Scientist: Two chains to keep in view. The target is 3-dehydroquinate dehydratase from Saprospiraceae, possibly one domain of it: MKKNILIINGPNLNLLGTREPEIYGDVSFGTFLHNLESKIQDYARVTYYQSNSEGGIIDFIQENSSEADGLVINAGAYTHTSVAIRDALANLKIPKVEVHISNVHRRESFRHHSYLSPVCDGIIIGMGLDGYEYAVDFVLSVDPE
The binder is a 72-residue minibinder, and it starts as: GQLNVILILKVKDPAKVEEWKVLIARIRNRMVADYRARNPPSKTIKVYKILLLWDPKLGRYVPVPLPPDPDQ

Folding the sequences together gives this model.
């Protein structure tokens, strides 16, 4: 049976494929995701969600986690502010990876702390969009606790 | 230039530490191989691997020593 991997993008991450094509060429997040799904289609599928809403992300986690085998999250700004998303993740027994496209430690000081890292099993920072692929590699390589 | 990547994995079961050492090395090696295949030799990559083991006596994760990368 195919594993189901949740991928969650937080606020403003819907703009990466639209506003930064010079950084990633013609590859939008949607195109990246389609290519990733093709690479893993024999053994996994992806349930993808993007929201600018903290509550939307929490509702998605609650509604989808019982059918999921792993979770990959880039919460955008909520990484640095959201106890609520942290609490939603903390209850999950599936493997969880936090992803950041850029090196957040080179940016403003308020980006240096993550509320999500303590409740995640893996963290990948600074690998661009490919970070999601390696996060999926990890969650596919381990079993739920 | 050099791309700097942080890769952190956390293991709770001490019996699985050796398995997770292999896992973090495999993922790092895949990252590096893929990056080198897609980029000219003048663009390098450094992946900072950190493996953490849960220590119930301390109530926190502690680092696990990892061998040097084969290409370092």
């Amino acid at each position: 049976m195919k594993k189901n991997i949740l991928i969650i993008n937080g606020p403003n991450l819907n703009l990466l494929g639209t506003r930064e094509p010079e950084i990633y060429g013609d590859v939008s997040f949607g195109t990246f995701l389609h290519n990733l799904e093709s690479k893993i289609q024999d053994y996994a599928r992806v349930t993808y969600y993007q929201s600018n809403s903290e509550g939307g992300i929490i509702d998605f986690i609650q509604e989808n986690s019982s059918e999921a085998d792993g979770l990959v999250i880039n919460a955008g700004a909520y990484t640095h502010t959201s106890v609520a998303i942290r609490d939603a993740l903390a209850n999950l027994k599936i493997p969880k990876v936090e992803v950041h496209i850029s090196n957040v430690h080179r940016r403003e000081s308020f980006r240096h702390h993550s509320y999500l890292s303590p409740v995640c099993d893996g963290i990948i920072i600074g690998m661009g969009l490919d970070g999601y692929e390696y996060a999926v590699d990890f969650v596919l390589s381990v079993d739920p606790e | 230039g050099q791309l700097n990547v942080i890769l952190i994995l956390k293991v709770k079961d001490p019996a699985k530490v050796e398995e997770w050492k292999v896992l973090i090395a495999r993922i790092r090696n895949r990252m590096v191989a893929d990056y080198r295949a897609r980029n000219p030799p003048s663009k390098t990559i450094k992946v900072y691997k950190i493996l953490l083991l849960w220590d119930p006596k301390l109530g926190r994760y502690v680092p696990v020593p990892l061998p040097p990368d084969p290409d370092q």
Where on the target does it sit?

Colleague: On a patch with two characters. One part is the exposed edge of a target strand, G122 to I125, running on into G126 and M127. The binder's first strand, V5 to K10, lies along it, and binder I6, I8 and K10 pair backbone to backbone with target I125, I123 and D121. The other part is a target helix with acidic D130, E133 and D137 beside Y134 and F138, and acidic D143 and E145 lie in the loop beyond. The binder's first helix covers that side. All of this, contacts and binding effects alike, is computed, and only experiments could confirm it.

Scientist: Then the parent is the starting design for now. The first step is L9F. L9 is on the binder's first strand, with its side chain against target F138. True or false: the L9F variant is predicted to bind less tightly than the parent does.

Colleague: False; it is predicted to bind more tightly, so L9F is carried forward into the parent. F9 still rests on target F138, and binder I27 now also reaches target D137. A likely reason is that an aromatic ring offers F138 a broader greasy surface than leucine does.

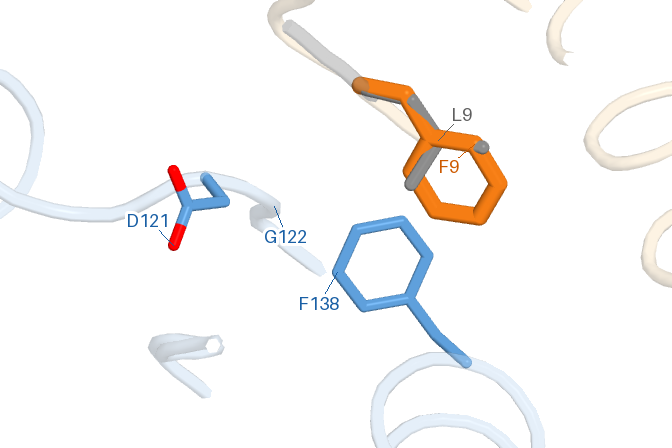
Close-up of L9F, with the old side chain in gray, the new one in orange and target residues D121, G122 and F138 in blue. The close-ups each come from a single predicted structure, whose polar contacts are dashed; a bond that most other predictions lack is treated as absent in the text.

Scientist: The next step joins two mutations, I8V/K12Q. I8 pairs with target I123 through its backbone and covers it with its side chain. K12, in the loop after the strand, forms a salt bridge with target E145. How does the variant compare with the parent in predicted affinity?

Colleague: It falls far short, so the parent stays. V8 keeps both contacts with I123. Q12 has only a backbone hydrogen bond to E145, and binder K10 loses its packing on target D121. Losing the positive charge at position 12 may well hurt, but the two mutations can't be separated here.

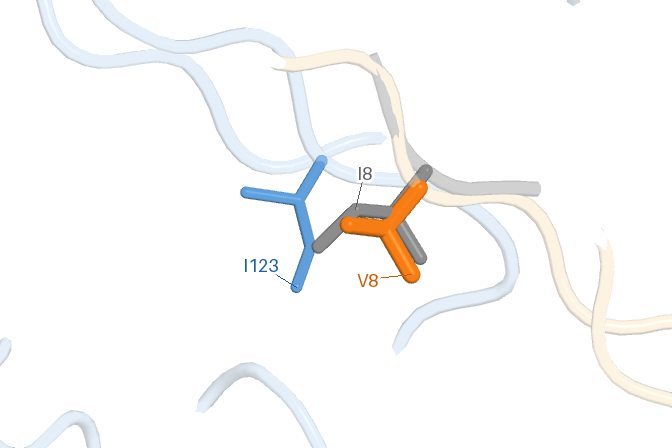
Close-up of I8V beside target residue I123.

Scientist: Now K16F. K16 is early in the binder's helix and has only a slight contact with target D143. Is the variant predicted to be worse at binding than the parent?

Colleague: Yes, much worse, and the mutation is dropped. F16 lies against target E145, while K12 loses its salt bridge with that same residue and I27 lets go of D137. My inference is that a greasy ring is a poor neighbor for acidic residues that a lysine can satisfy.

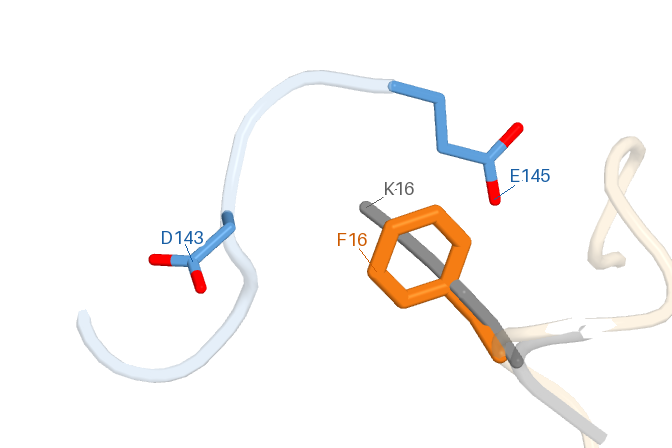
Close-up of K16F with target residues D143 and E145.

Scientist: The next step is R30A/Y35L, both on the binder's helix. R30 lies over target E133 and Y134 and forms salt bridges with E133 and D137. Y35 rests on target M127. Choose one label for the predicted effect: beneficial, detrimental or neutral.

Colleague: Detrimental, strongly so, and the parent is unchanged. The model can't place this variant reliably, so there are no new contacts to read. Alanine has neither the charge nor the reach to replace R30, which may be much of the problem, though Y35L could share the blame.

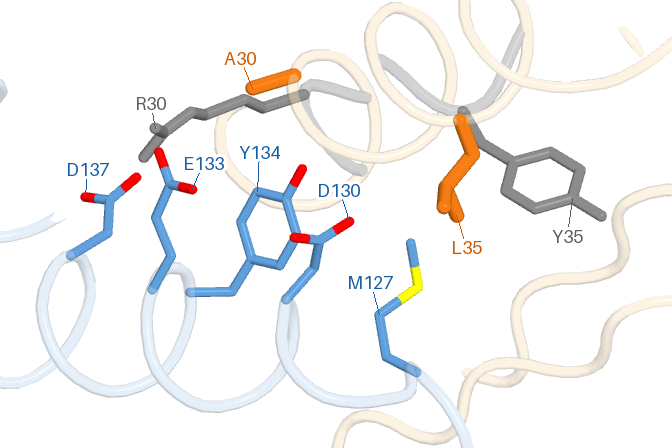
Close-up of R30A and Y35L, laid onto the earlier design's pose, with target residues M127, D130, E133, Y134 and D137.

Scientist: D34L, then. D34 is on the same helix and hydrogen-bonds to target Y134. With leucine there, is the binder expected to become less sticky toward the target?

Colleague: Yes, far less sticky, so D34 stays. Again the predicted pose is too uncertain to give contacts. Leucine can't make a side-chain hydrogen bond, so the link to Y134 has no obvious replacement.

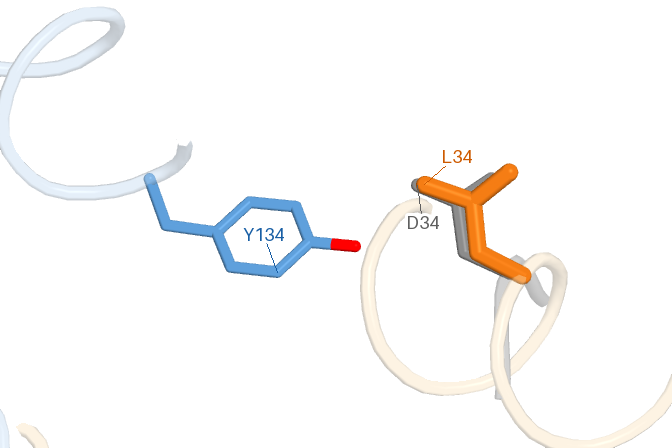
Close-up of D34L, laid onto the earlier design's pose, with target residue Y134.

Scientist: The same position again, with D34E. This one keeps the acid and adds length. Rank it against the parent: which is predicted to bind more strongly?

Colleague: The parent does, and it is kept. E34 still hydrogen-bonds to target Y134, but its negative charge now sits close to target E133. Repulsion between the two acids is the likely cost.

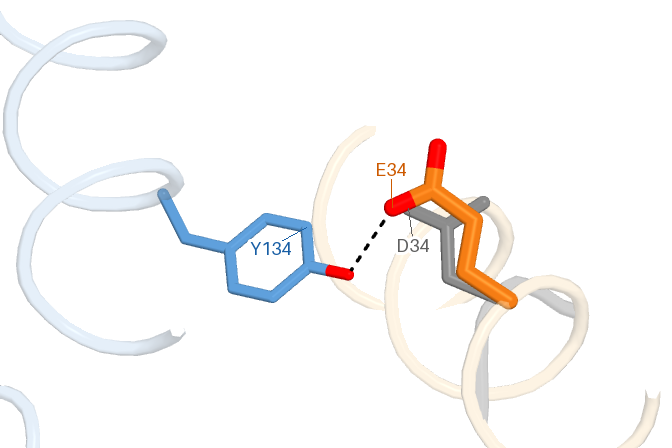
Close-up of D34E with target residue Y134.

Scientist: The next step is K10Y/Y35K. The K10 side chain hydrogen-bonds to the backbone of target S117, P118 and C120, while its own backbone pairs with D121, which it also packs against. Y35 rests on target M127. True or false: this variant is predicted to bind less tightly than the parent.

Colleague: True, it is predicted to bind less tightly, and neither mutation is kept. Y10 keeps the pairing with D121 and touches D121 and I123, but the three side-chain hydrogen bonds are gone. K35 finds no lasting partner on the target. F9 gains G122, and I27 loses D137. Both positions give something up, so either could be responsible.

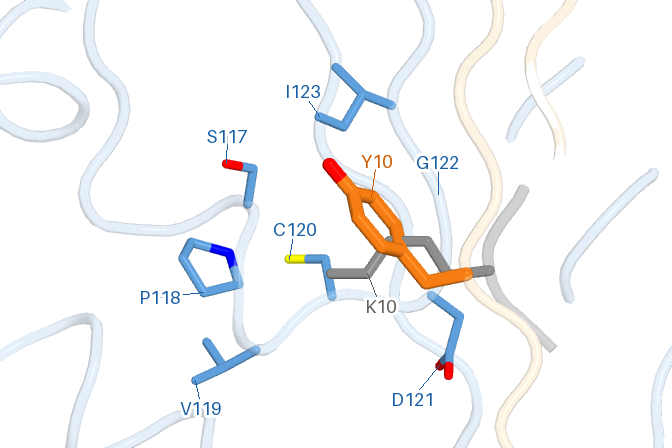
Close-up of K10Y with target residues S117, P118, V119, C120, D121, G122 and I123.

Scientist: I8L/R26K is next. I8 pairs with and covers target I123, as before. R26, on the helix, forms a salt bridge with target D137 and a hydrogen bond to target S141. How should the variant's affinity compare with the parent's?

Colleague: It is predicted to fall far short, so the parent stands. L8 holds on to I123 in both ways, but K26 makes no steady contact. F9 gains G122 and I124, and I27 swaps D137 for Y134, while K10 loses its packing on D121 and K12 its salt bridge with E145. The lost arginine contacts are a plausible cause, though I8L isn't cleared.

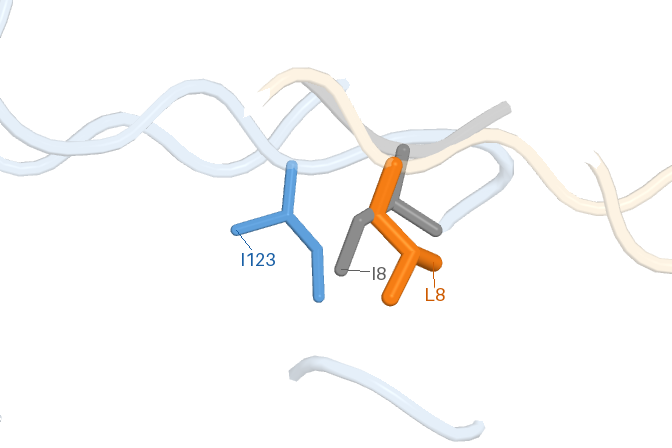
Close-up of I8L with target residue I123.

Scientist: Now L7M. L7 is on the binder's strand, with its side chain against target I124. Is the variant predicted to be worse than the parent?

Colleague: No, the two come out about equal, and the parent is left as it is. M7 touches I123 and I124 only lightly. F9 picks up G122 and I124, and I27 picks up Y134, while K10 loses its packing on D121. Those gains may offset the losses, and methionine is at least still greasy.

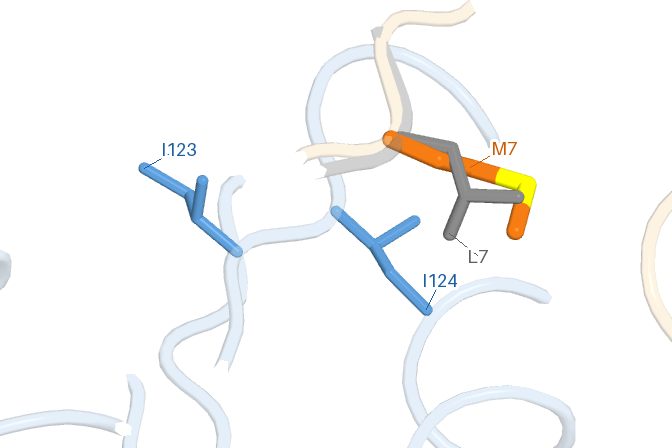
Close-up of L7M with target residues I123 and I124.

Scientist: W20Y/P63E. W20 is on the binder's helix, against target F138 and V142. P63 is on the binder's third strand and has no steady contact with the target. Beneficial, detrimental or neutral, as predicted?

Colleague: Beneficial. Both mutations join L9F in the parent. Y20 covers the same two target residues, F138 and V142, and E63 still touches nothing steadily. The contacts don't explain the gain, and the pair doesn't show which mutation brings it.

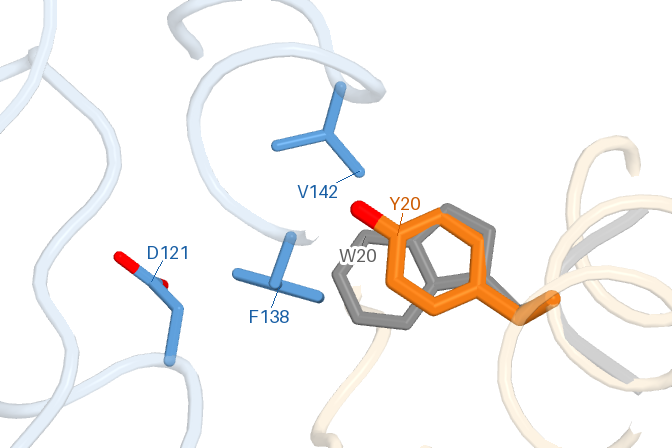
Close-up of W20Y with target residues D121, F138 and V142.

Scientist: So position 20 is now tyrosine, touching F138 and V142. The next step is Y20L. Does the binder become less sticky toward the target, by prediction?

Colleague: Yes, less sticky, and Y20 is retained. L20 only grazes F138 and no longer reaches V142, and K12 loses its salt bridge with E145. Leucine is smaller and has no ring, so it probably covers too little here.

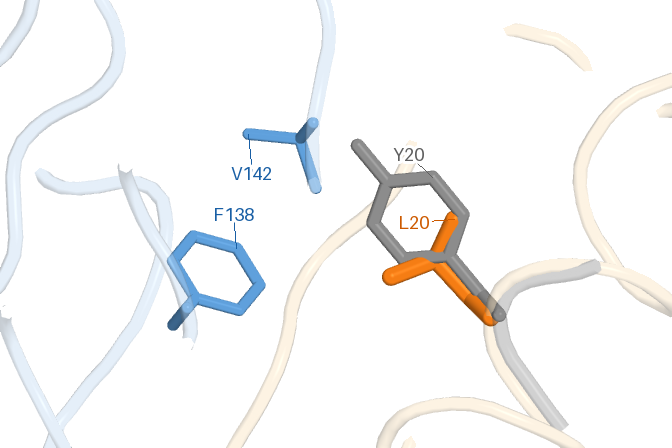
Close-up of Y20L with target residues F138 and V142.

Scientist: L7I/R38K. L7 sits against target I124, and R38, farther along the helix, forms a salt bridge with target D130. Which is predicted to bind more strongly, variant or parent?

Colleague: Neither; they look equivalent, and the parent is kept. I7 still covers I124, and K38 still pairs with D130. Each swap preserves the chemistry, greasy for greasy and positive for positive, which fits the result.

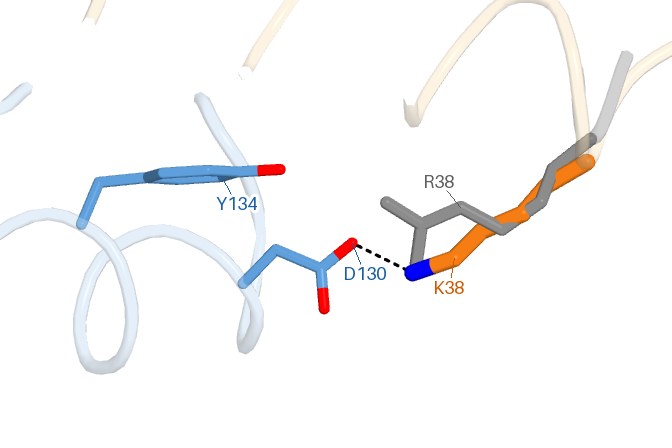
Close-up of R38K with target residues D130 and Y134.

Scientist: Then K12Q/R30Y. K12 has its salt bridge with target E145. R30 has its two, with E133 and D137, and also lies over E133 and Y134. True or false: the variant is predicted to bind less tightly than the parent.

Colleague: True, and by a wide margin, so both residues stay. No trustworthy pose comes out, so new contacts can't be given. Both mutations remove a positive charge that faces target acids, which is the likeliest trouble, but their shares can't be split.

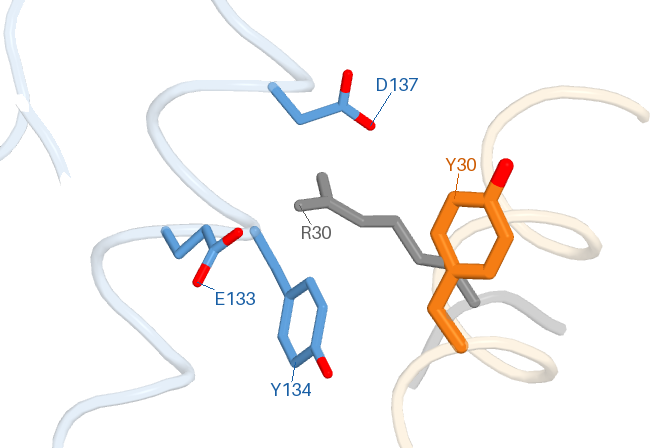
Close-up of R30Y with target residues E133, Y134 and D137.

Scientist: E19H/M31L, both on the helix. E19 has no steady contact with the target. M31 touches target I124, M127 and Y134. How does this one compare in predicted affinity?

Colleague: It falls short of the parent, which stays. H19 gains a side-chain hydrogen bond to the backbone of target S141. L31 keeps M127 and Y134 but loses I124, perhaps because leucine is shorter than methionine. The new hydrogen bond evidently doesn't make up for whatever is lost.

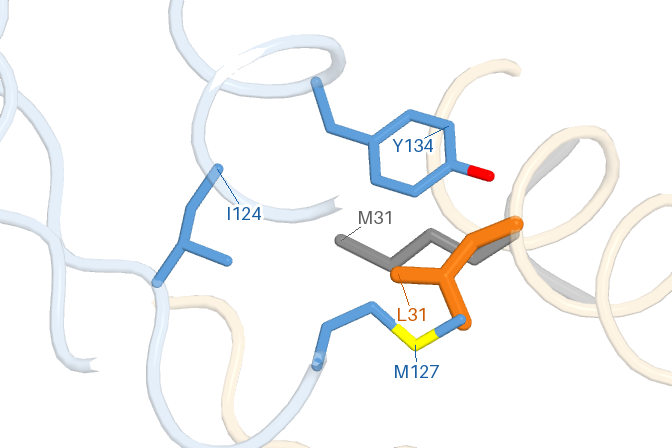
Close-up of M31L with target residues I124, M127 and Y134.

Scientist: Back to position 7, with L7E. L7 covers target I124. Is the variant predicted to bind worse than the parent?

Colleague: Yes, it is worse, and L7 remains. E7 has only slight contact with I123 and I124. A charged side chain gains little from two isoleucines, which is probably the reason.

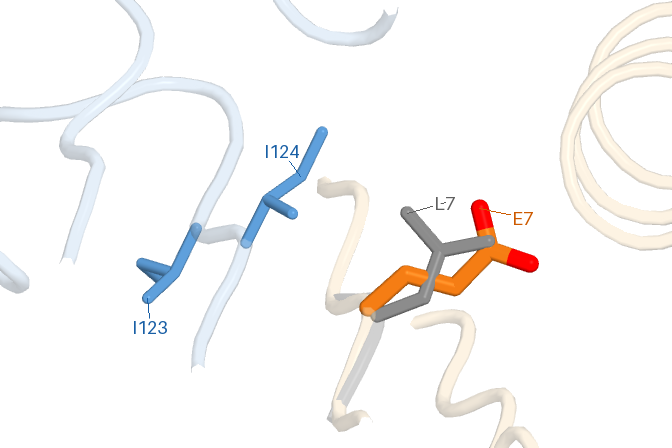
Close-up of L7E with target residues I123 and I124.

Scientist: K16A/R38L. In the current parent K16 forms a salt bridge with target D143, and R38 has the one with D130. Pick a label for the predicted effect.

Colleague: Detrimental, and severely; the parent is unchanged. The pose is too uncertain to read contacts from. Neither alanine nor leucine can form a salt bridge, so two charge pairings probably go at once, and the step doesn't say which matters more.

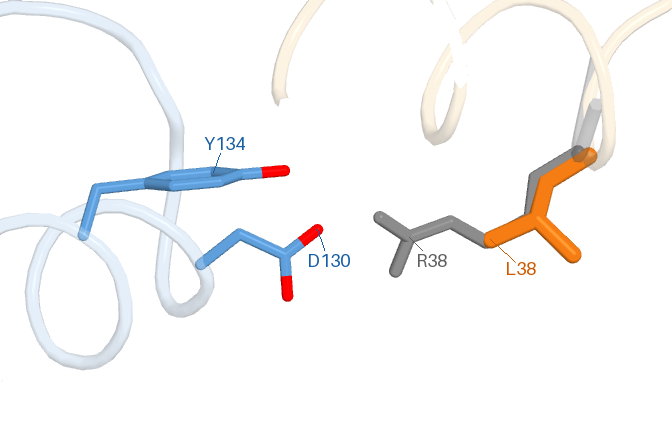
Close-up of R38L with target residues D130 and Y134.

Scientist: V5L. V5 opens the binder's strand and rests on target M127. Is the binder predicted to lose stickiness with leucine there?

Colleague: Yes, a great deal, so V5 is kept. L5 touches both G126 and M127, yet binder M31 and Y35 each lose their hold on M127. The larger side chain may be crowding them out.

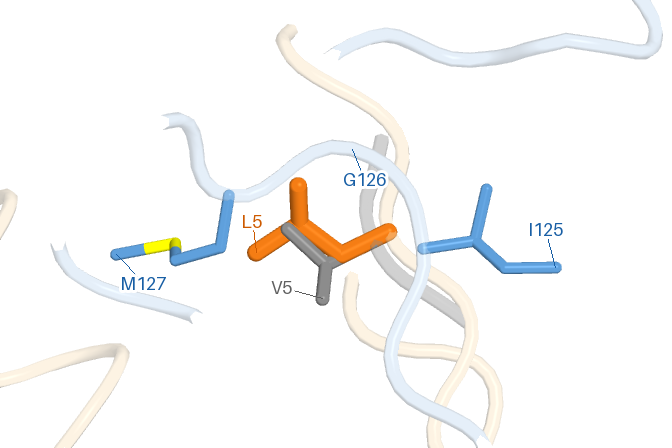
Close-up of V5L with target residues I125, G126 and M127.

Scientist: And L7F, with L7 again on target I124. Which should bind more strongly, this or the parent?

Colleague: The parent, by prediction, so L7 stays. F7 still covers I124, but Y35 loses M127. Since methionine and isoleucine are tolerated at position 7, the bulk of the ring may be the difficulty, not greasiness.

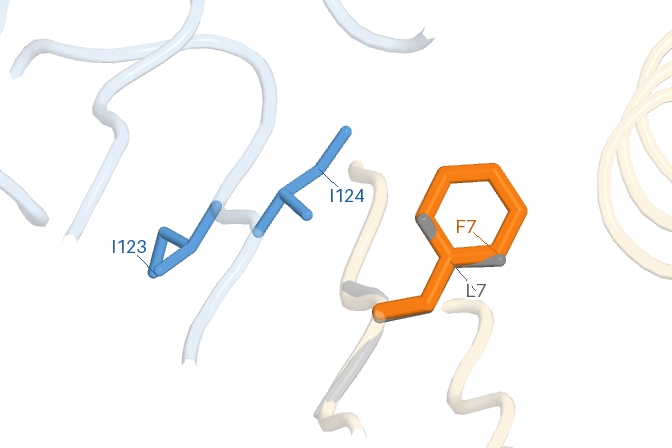
Close-up of L7F with target residues I123 and I124.

Scientist: That was the last step. What is the best design?

Colleague: The parent as it now stands, the starting design plus L9F, W20Y and P63E. It is predicted to bind far better than the start, and its modelled interface is confident. Its sequence is: GQLNVILIFKVKDPAKVEEYKVLIARIRNRMVADYRARNPPSKTIKVYKILLLWDPKLGRYVEVPLPPDPDQ

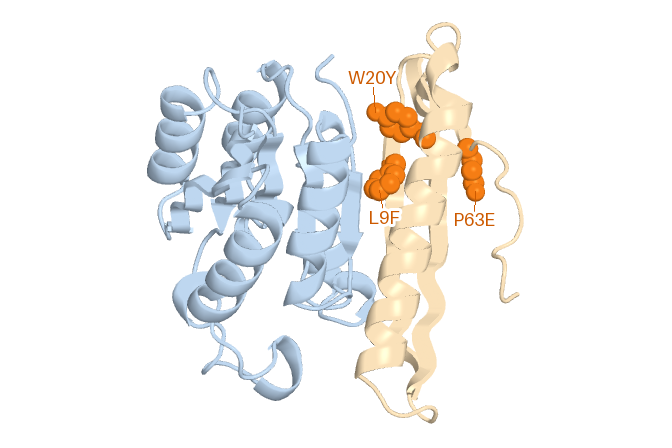
The whole final complex, target in pale blue and binder in pale orange, with the side chains that differ from the start as orange spheres.

Scientist: So what does this target want from a binder?

Colleague: The predictions favor a strand along the target's 121 to 127 edge, with a fitted greasy side chain at each contact. Valine suits position 5, where leucine does badly. Position 7 accepts leucine, methionine or, alongside R38K, isoleucine, but not glutamate or phenylalanine. At position 8, isoleucine is the safe choice, since valine and leucine were tried only in failing pairs. K10 seems worth keeping for its hydrogen bonds, though it too was changed only in a pair.

Scientist: And the helix side?

Colleague: An aromatic ring is favored at positions 9 and 20, against target F138; leucine does worse at both. Around the target's acids, positive side chains are favored at 12, 16, 26, 30 and 38. Only K16F tests one of these alone, and lysine seems to serve at 38 but perhaps not at 26. D34 is the exception: an acid of just that length reaches Y134, while glutamate comes too near E133. M31 and Y35 appear useful over M127, with less certainty. What to avoid is greasy or neutral replacements facing the acids, extra negative charge near E133, and extra bulk at positions 5 and 7.